# Side-chain swaps in a minibinder against a viral tail protein

The target was a tail protein from a viral metagenome, or possibly one domain of it.

Target sequence: MTPDYILTIALRRSGYHNPTPEQKTNARDYLNMIKTELEGETTWRFLYKVGSITTVAAQREYSLASDVLEPGGFFDYTNGRPISTVHPSDVDDADPDQDFDGEPGRVALTSLNTTTGYWQVDLYPTPDTAGDEIKYRYYATLADLVAGDDDTDLAPKYPRYIQAPLLWGTCGMYKGEKENDSEAFEWQRYSASKKNALAINRRLAVPQRIQMPSSVDTSSFLIHGAVQVD

Starting binder sequence: MSDEEILEELKKLKEDEDPDLEDFTKVMEAAVKQLKKKKTKEDYEKLFNKVLSIASQMVLSEEIVEKESEFFDVLKKMLKKKK

A model of the two together, with the target as the first chain:
Amino acid sequence: MTPDYILTIALRRSGYHNPTPEQKTNARDYLNMIKTELEGETTWRFLYKVGSITTVAAQREYSLASDVLEPGGFFDYTNGRPISTVHPSDVDDADPDQDFDGEPGRVALTSLNTTTGYWQVDLYPTPDTAGDEIKYRYYATLADLVAGDDDTDLAPKYPRYIQAPLLWGTCGMYKGEKENDSEAFEWQRYSASKKNALAINRRLAVPQRIQMPSSVDTSSFLIHGAVQVD
Amino acid sequence: MSDEEILEELKKLKEDEDPDLEDFTKVMEAAVKQLKKKKTKEDYEKLFNKVLSIASQMVLSEEIVEKESEFFDVLKKMLKKKK
């Protein structure tokens, strides 16, 4: 389905068969509110993406992709090894003077970049080689839908099981604005479709990786390696 | 059709990329007949909520949405009359 289809149905179900541009804009705003609510509901499998960092020699700090909501694991594709996520204080403790350059083995999630607002990470050791490719898995945010998107199919970016709660939530939001007596029915449909989407996502979700030291011989030092799998 | 047969037919329609309006109408007509047989509001709501959940997941052509609205308008009125 398209955003225009969702807006059309939401407006029609509220009695607006020939909507004004303002009515369409309001319906789109409600669609985006429902999108944001769903986005924050869980870690959605369809939002699981791959980002990339290209190293710059002597550069410690890197910005992640602009759509990163929650970053996951990092991997050095050039050198074929995983990169451990650590607390920023672990990097500060290991190299308080920031003097060690080398092949990165650790990444620390710091704060948002003060200029861009994007997630930022520190690599440790600071890379001594430019052009290495470090990939990371992450859960993305969804950009707001604008009028230019109205005629573009939501698939495959939005799977069918997400499109249904987007539709019914938009219907509920628009009826709520107009104080329509049938609002409760639209919210019942939203709740049913969202519950189904959550159930589908649970079946599709990637299991959490067992936390083990990636650079250590695990045969000798497995202490709590299997405990974090649930 | 039994409750289970109705739900199974709706699940097949849910998985269809382009469900046929006549097939949807037949299954919903069977659902209305089965819901009319329910003696209590609790038994009625159990099947009603399952039918609604599956229907809310279907591919939503205008024809199906309009037909679905007709069925659910009838079913909501019947629910109000149950004790």

All structures and outcomes were computed rather than measured, with each effect obtained by comparing predicted interfaces.

## 1. Q57I, E68R and F72Y

In the starting binder, Q57 on helix 3 lay against target N196. On helix 4, E68 formed a salt bridge with target R189 and F72 rested on target F185. The candidate was predicted to bind far worse, and the starting design remained the current lead. No reliable pose emerged. E68R put a positive charge opposite an arginine, a plausible source of repulsion, although the three swaps could not be separated.

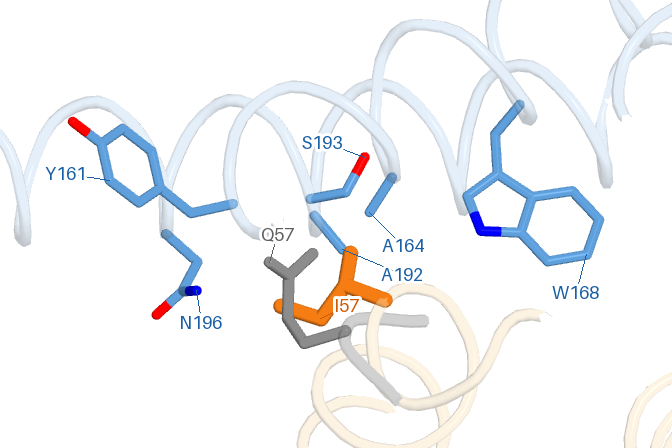
Q57I overlaid on the earlier pose near target W168, A192 and N196, with the old side chain gray, the new one orange and target residues blue. Here and below, any dashes link polar atoms that lie close in one sampled model; only those that persist from model to model count as bonds in the text.

## 2. L52K, V65F and F72V

Binder L52, on helix 3, contacted target F185, Q188 and R189. On helix 4, V65 grazed target Y5 and F72 met target F185. The calculation strongly disfavored the candidate and could not place it with confidence. A charged lysine and a small valine may together have left target F185 poorly covered.

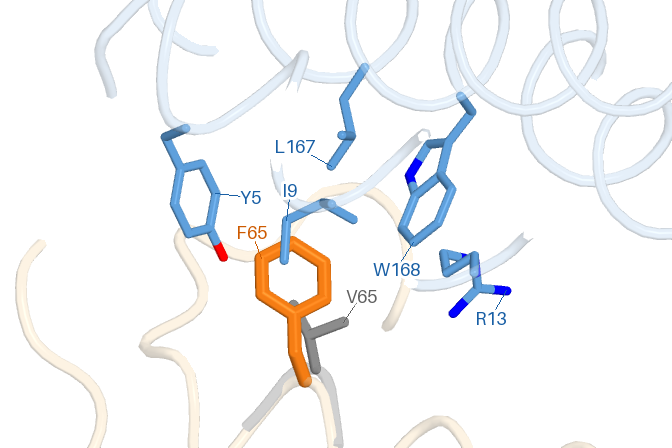
V65F overlaid on the earlier pose, with target Y5, I9, R13, L167 and W168.

## 3. L52V

This swap shortened the binder leucine that reached target F185, Q188 and R189. It was predicted to be highly advantageous, and the candidate became the current lead. V52 kept the contact with target F185. Elsewhere, the backbone of binder A55 gained a hydrogen bond to target R189, and binder E62 came against target I9. The smaller hydrophobic side chain probably let helix 3 settle more comfortably while still covering the aromatic ring.

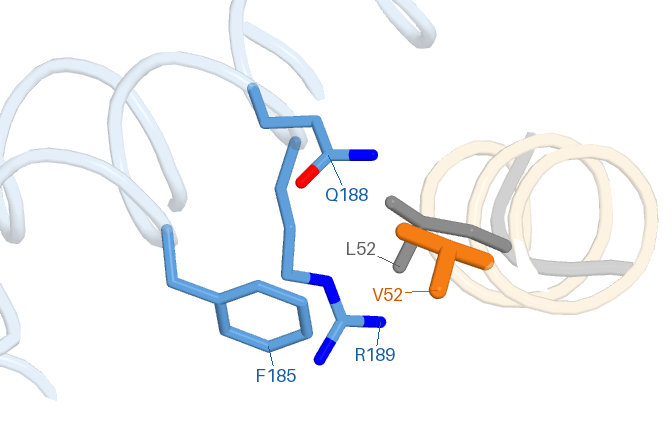
L52V with target F185, Q188 and R189.

## 4. E17K, V59M and K76L

In the binder's loops, E17 lay at the edge of target R160, and V59 contacted target M1 and R160. K76, on helix 4, lay against target F185. Predicted binding was much worse, with no dependable pose. A lysine near target R160 could have been repelled, and methionine could have crowded the loop, but neither effect was isolated.

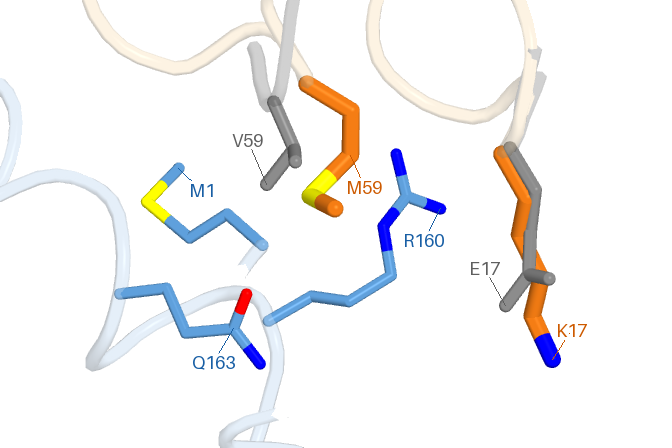
V59M and E17K overlaid on the earlier pose, with target M1, R160 and Q163.

## 5. N49Q, M58I and E62Q

Binder N49, on helix 3, hydrogen-bonded to target Q188, while loop residue M58 only brushed target A164. E62, on helix 4, contacted target Y5 and I9 and formed a salt bridge with target R12. The candidate was heavily disfavored by the calculation, and its placement was uncertain. Glutamine cannot form a salt bridge, so losing the charge at position 62 may have contributed.

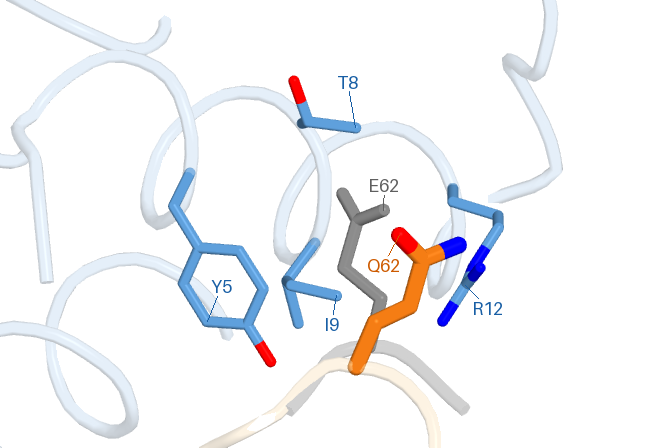
E62Q with target Y5, T8, I9 and R12.

## 6. K76L

Here the only swap was at binder K76, which rested on target F185. It was predicted to be severely damaging and left no credible pose. Leucine would ordinarily suit an aromatic neighbor, so the contacts did not readily explain the result. Lysine's longer reach or its charge may have mattered. This swap alone could have accounted for the outcome of candidate 4.

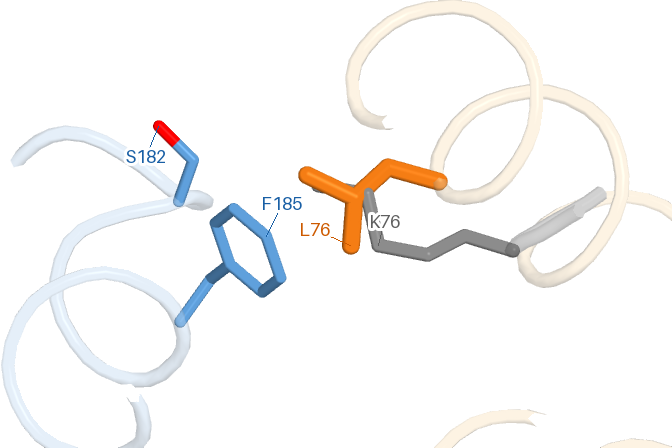
K76L with target S182 and F185.

## 7. N49K, L60D and K76L

Binder N49 hydrogen-bonded to target Q188, the loop backbone at L60 bonded to target Y5, and K76 contacted target F185. The candidate was predicted to bind much worse than the current lead and had no well-defined pose. Because K76L was damaging by itself, the result said little about the other swaps, except that they did not compensate for it.

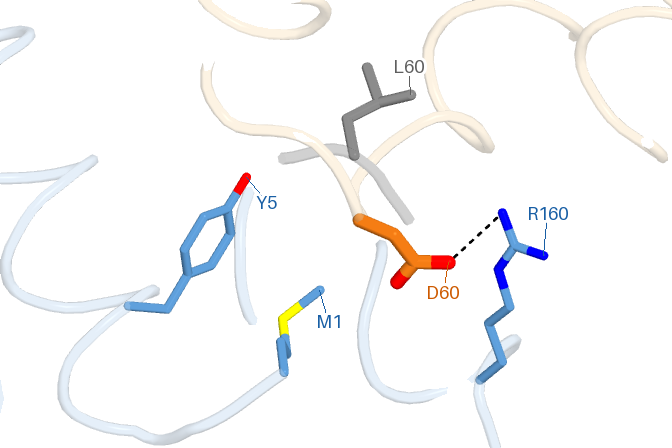
L60D with target M1, Y5 and R160.

## 8. S61Y and E62D

Binder S61, in the loop before helix 4, made only slight contact with target Y5. Its neighbor E62 touched target Y5 and I9 and paired with target R12. The calculation disfavored these swaps by a wide margin and yielded no trustworthy pose. Aspartate keeps the charge but is one carbon shorter, so it may have fallen short of target R12. The bulky tyrosine could also have obstructed the loop.

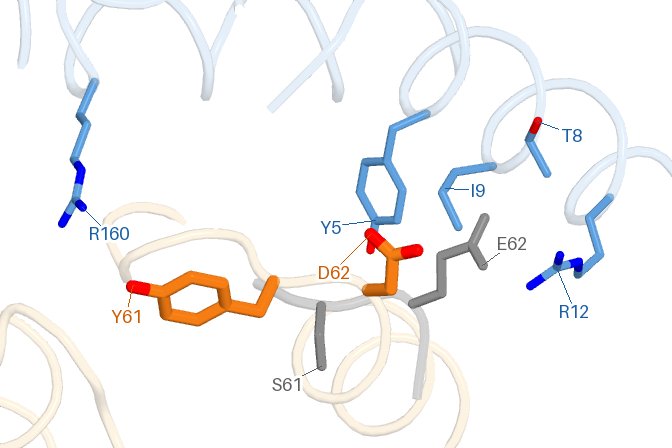
E62D and S61Y with target Y5, I9, R12 and R160.

## 9. A55L and E62D

On binder helix 3, A55 hydrogen-bonded through its backbone to target R189, while E62 on helix 4 bridged to target R12 beside Y5 and I9. Predicted binding was far worse, and the arrangement of the complex was unresolved. The shorter acid was again a possible cause, although added bulk at position 55 could equally have disturbed the helix's fit.

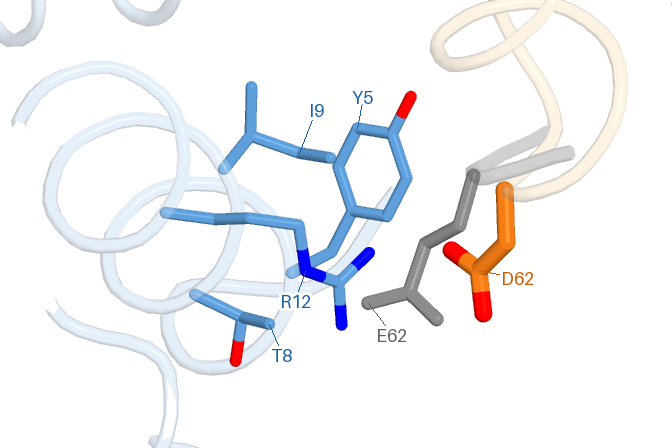
E62D overlaid on the earlier pose, with target Y5, T8, I9 and R12.

## 10. E22K, V32L and V52L

Binder E22 and V32, both on helix 2, had no consistent target contact, whereas V52 rested on target F185. The combination was predicted to be highly damaging, with no reliable pose. Restoring leucine undid the favorable swap of candidate 3 and probably explained part of the loss. The starting design had been placed with L52, however, so the helix 2 swaps may also have contributed.

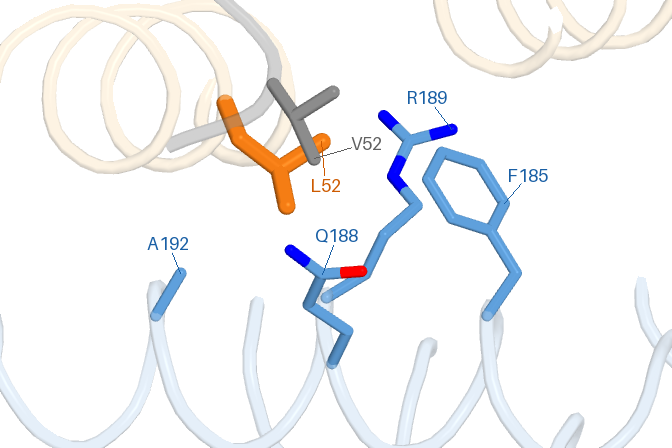
V52L with target F185, Q188, R189 and A192.

## 11. E15S, E17V and F72Y

Binder E15, on helix 1, made no lasting target contact, E17 skimmed target R160, and F72 lay on target F185. This candidate was strongly disfavored by the calculation, which did not settle on a pose. As in candidate 1, tyrosine added a hydroxyl that may have been hard to accommodate beside target F185. The removal of two acidic residues was another possible cause.

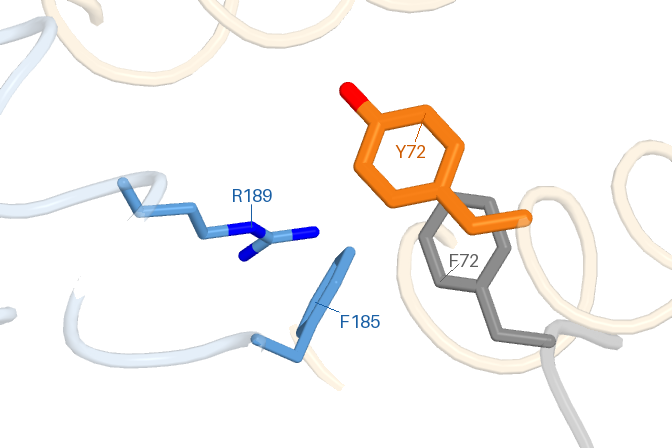
F72Y with target F185 and R189.

## 12. K14V, E17D and V65I

Binder K14, on helix 1, lightly touched target R160 and N196. E17 was marginally in contact with target R160, and V65 lay against target I9. The candidate was predicted to bind better and became the current lead, carrying all three swaps forward.

The V14 backbone hydrogen-bonded to target R160, D17 formed a salt bridge with the same arginine, and I65 reached both target Y5 and I9. Binder S61 and E62 gained backbone hydrogen bonds to target Y5, although E62 lost contact with target I9. A more negative surface near the arginine and fuller hydrophobic packing at position 65 were both plausible reasons, but no swap was tested alone.

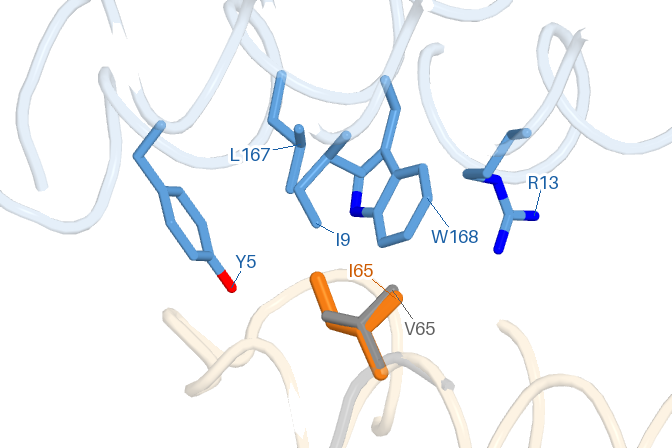
V65I with target Y5, I9, R13, L167 and W168.

## 13. Q57E, L60I and E62D

Binder Q57 lay against target N196, and the L60 backbone bonded to target Y5. E62 met target Y5 through both packing and a backbone hydrogen bond, and paired with target R12. The swaps were predicted to be very damaging, and no convincing pose remained. Every candidate containing E62D had fared badly, which suggested a need for glutamate's length, although other swaps had always accompanied it.

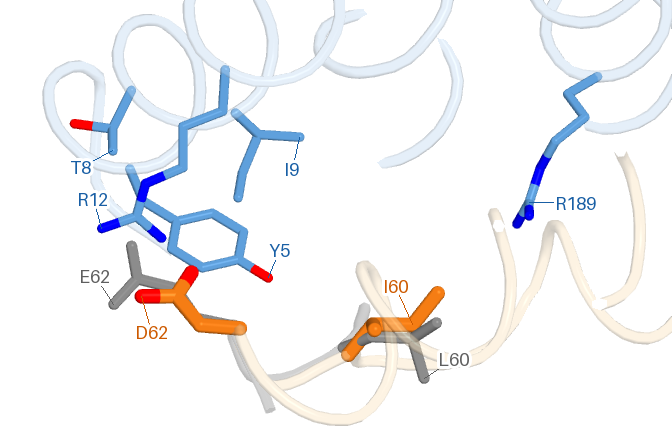
E62D and L60I with target Y5, I9, R12 and R189.

## 14. D17E and S69D

Binder D17 held a salt bridge with target R160, and S69, on helix 4, hydrogen-bonded to target R13. The calculation favored this candidate, which became the current lead.

The restored E17 had little contact with target R160, but D69 formed salt bridges with both target R13 and R189. Binder Q57 gained a hydrogen bond to target N196. Binder V59 shifted from target R160 toward A164 and gained a backbone bond to target Y5, while the backbone bonds from binder A55 to target R189 and binder L60 to target Y5 disappeared. A carboxylate between two arginines was a plausible source of the gain, though the swaps were not separated.

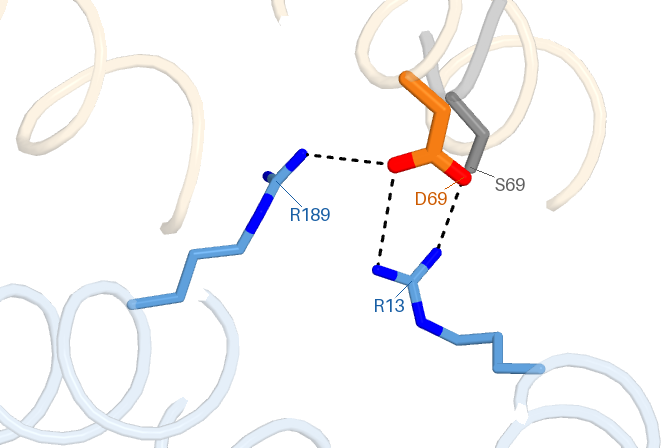
S69D with target R13 and R189.

## 15. A55Q

In the current lead, binder A55 only just reached target R189. With glutamine in its place, the candidate was predicted to bind far worse and could not be placed reliably. So slight a contact did not explain the loss. Together with A55L in candidate 9, the result suggested that a larger side chain here might disturb the binder's own packing or its approach to the target.

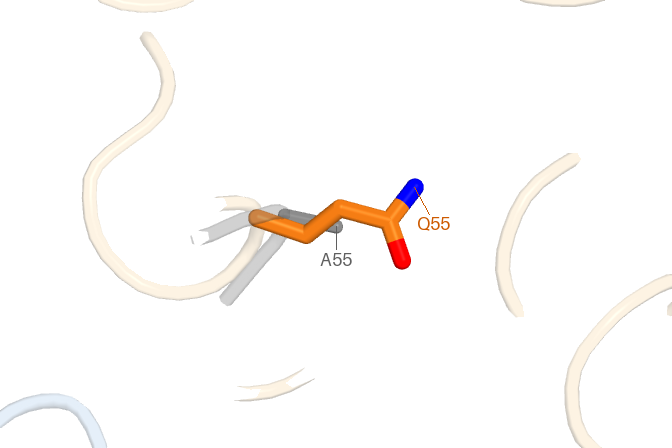
A55Q, with no target residue close enough to be drawn.

## 16. N49D

Binder N49 hydrogen-bonded to target Q188. The swap to aspartate was disfavored by the calculation, so the current lead was kept. D49 made only faint contact with target Q188, and a regained backbone bond between binder L60 and target Y5 did not make up the difference. Aspartate matches asparagine in size but lacks its hydrogen-donating amide, which this contact may have required.

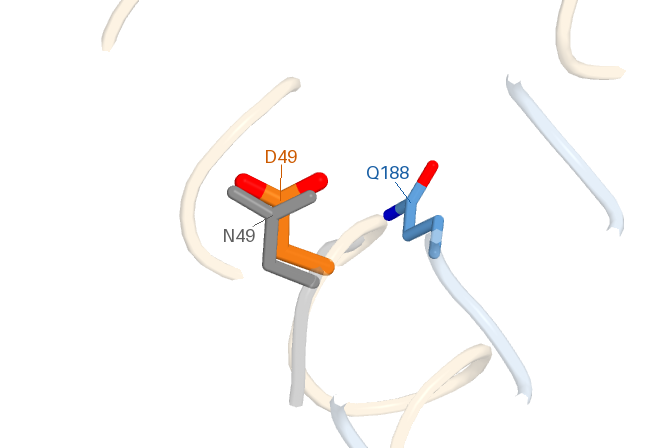
N49D with target Q188.

## 17. V59P and S61N

Binder V59 nestled among target M1, A164, L167 and W168, and the backbones of both V59 and S61 bonded to target Y5. The candidate was predicted to bind worse.

P59 contacted only target R160, while N61 kept its backbone bond. Binder L60 regained a bond to target Y5 but left target R160, and binder D69 and F72 lost their interactions with target R189. Proline restricts the backbone and has no amide hydrogen, so it may have drawn the loop out of the hydrophobic patch. A contribution from S61N could not be excluded.

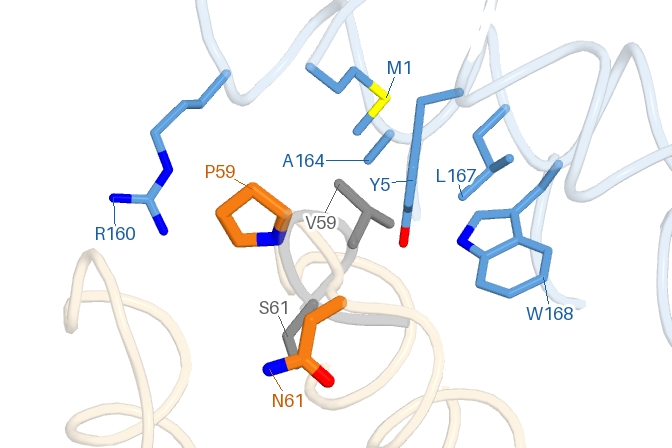
V59P and S61N with target M1, Y5, R160, A164, L167 and W168.

## 18. E17D, S56W and L60F

Binder E17 grazed target R160. S56, on helix 3, made a backbone hydrogen bond to target W168 and lay against target R189, while L60 contacted target M1 and R160. The combination was predicted to be severely damaging and gave no dependable pose. D17 had been accommodated in candidate 12, so crowding by the new aromatic residues seemed more likely, particularly tryptophan in place of a small serine.

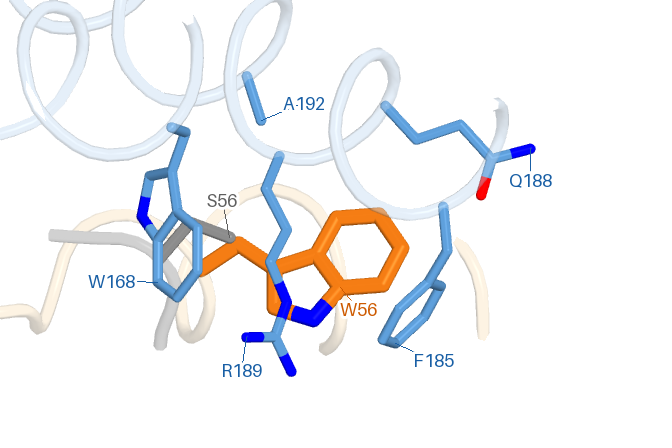
S56W with target W168, F185, Q188, R189 and A192.

## Final design and what the predictions favored

Candidate 14 was the best overall. It differed from the start by K14V, L52V, V65I and S69D, had a confidently modelled interface, and was predicted to bind far better.

Final binder sequence: MSDEEILEELKKLVEDEDPDLEDFTKVMEAAVKQLKKKKTKEDYEKLFNKVVSIASQMVLSEEIIEKEDEFFDVLKKMLKKKK

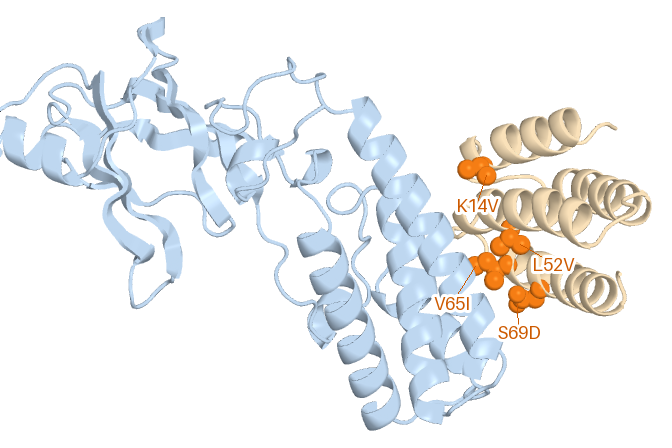
The whole final complex, with the target pale blue, the binder pale orange and side chains that differ from the start shown as orange spheres.

The predictions favored acidic side chains on binder helix 4 facing the target's arginines: E62 with R12, E68 with R189, and D69 with both R13 and R189. Target F185 was covered by binder V52, F72 and K76, and single swaps supported valine over leucine at position 52 and lysine over leucine at 76.

Binder V59 supplied a compact hydrophobic side chain for the patch of target M1, A164, L167 and W168, with binder L60 alongside against target M1 and R160. Backbone hydrogen bonds linked binder V59, S61 and E62 to target Y5, binder S56 to target W168, and binder V14 and D16 to target R160. Neutral amides at binder N49 and Q57 suited target Q188 and N196, respectively.

Single swaps argued against leucine at binder position 76, glutamine at 55 and aspartate at 49. Less certainly, since the evidence came from combined swaps, the predictions also argued against shortening or neutralizing binder E62, reversing the charge of E68, replacing F72, enlarging S56 or putting proline at position 59.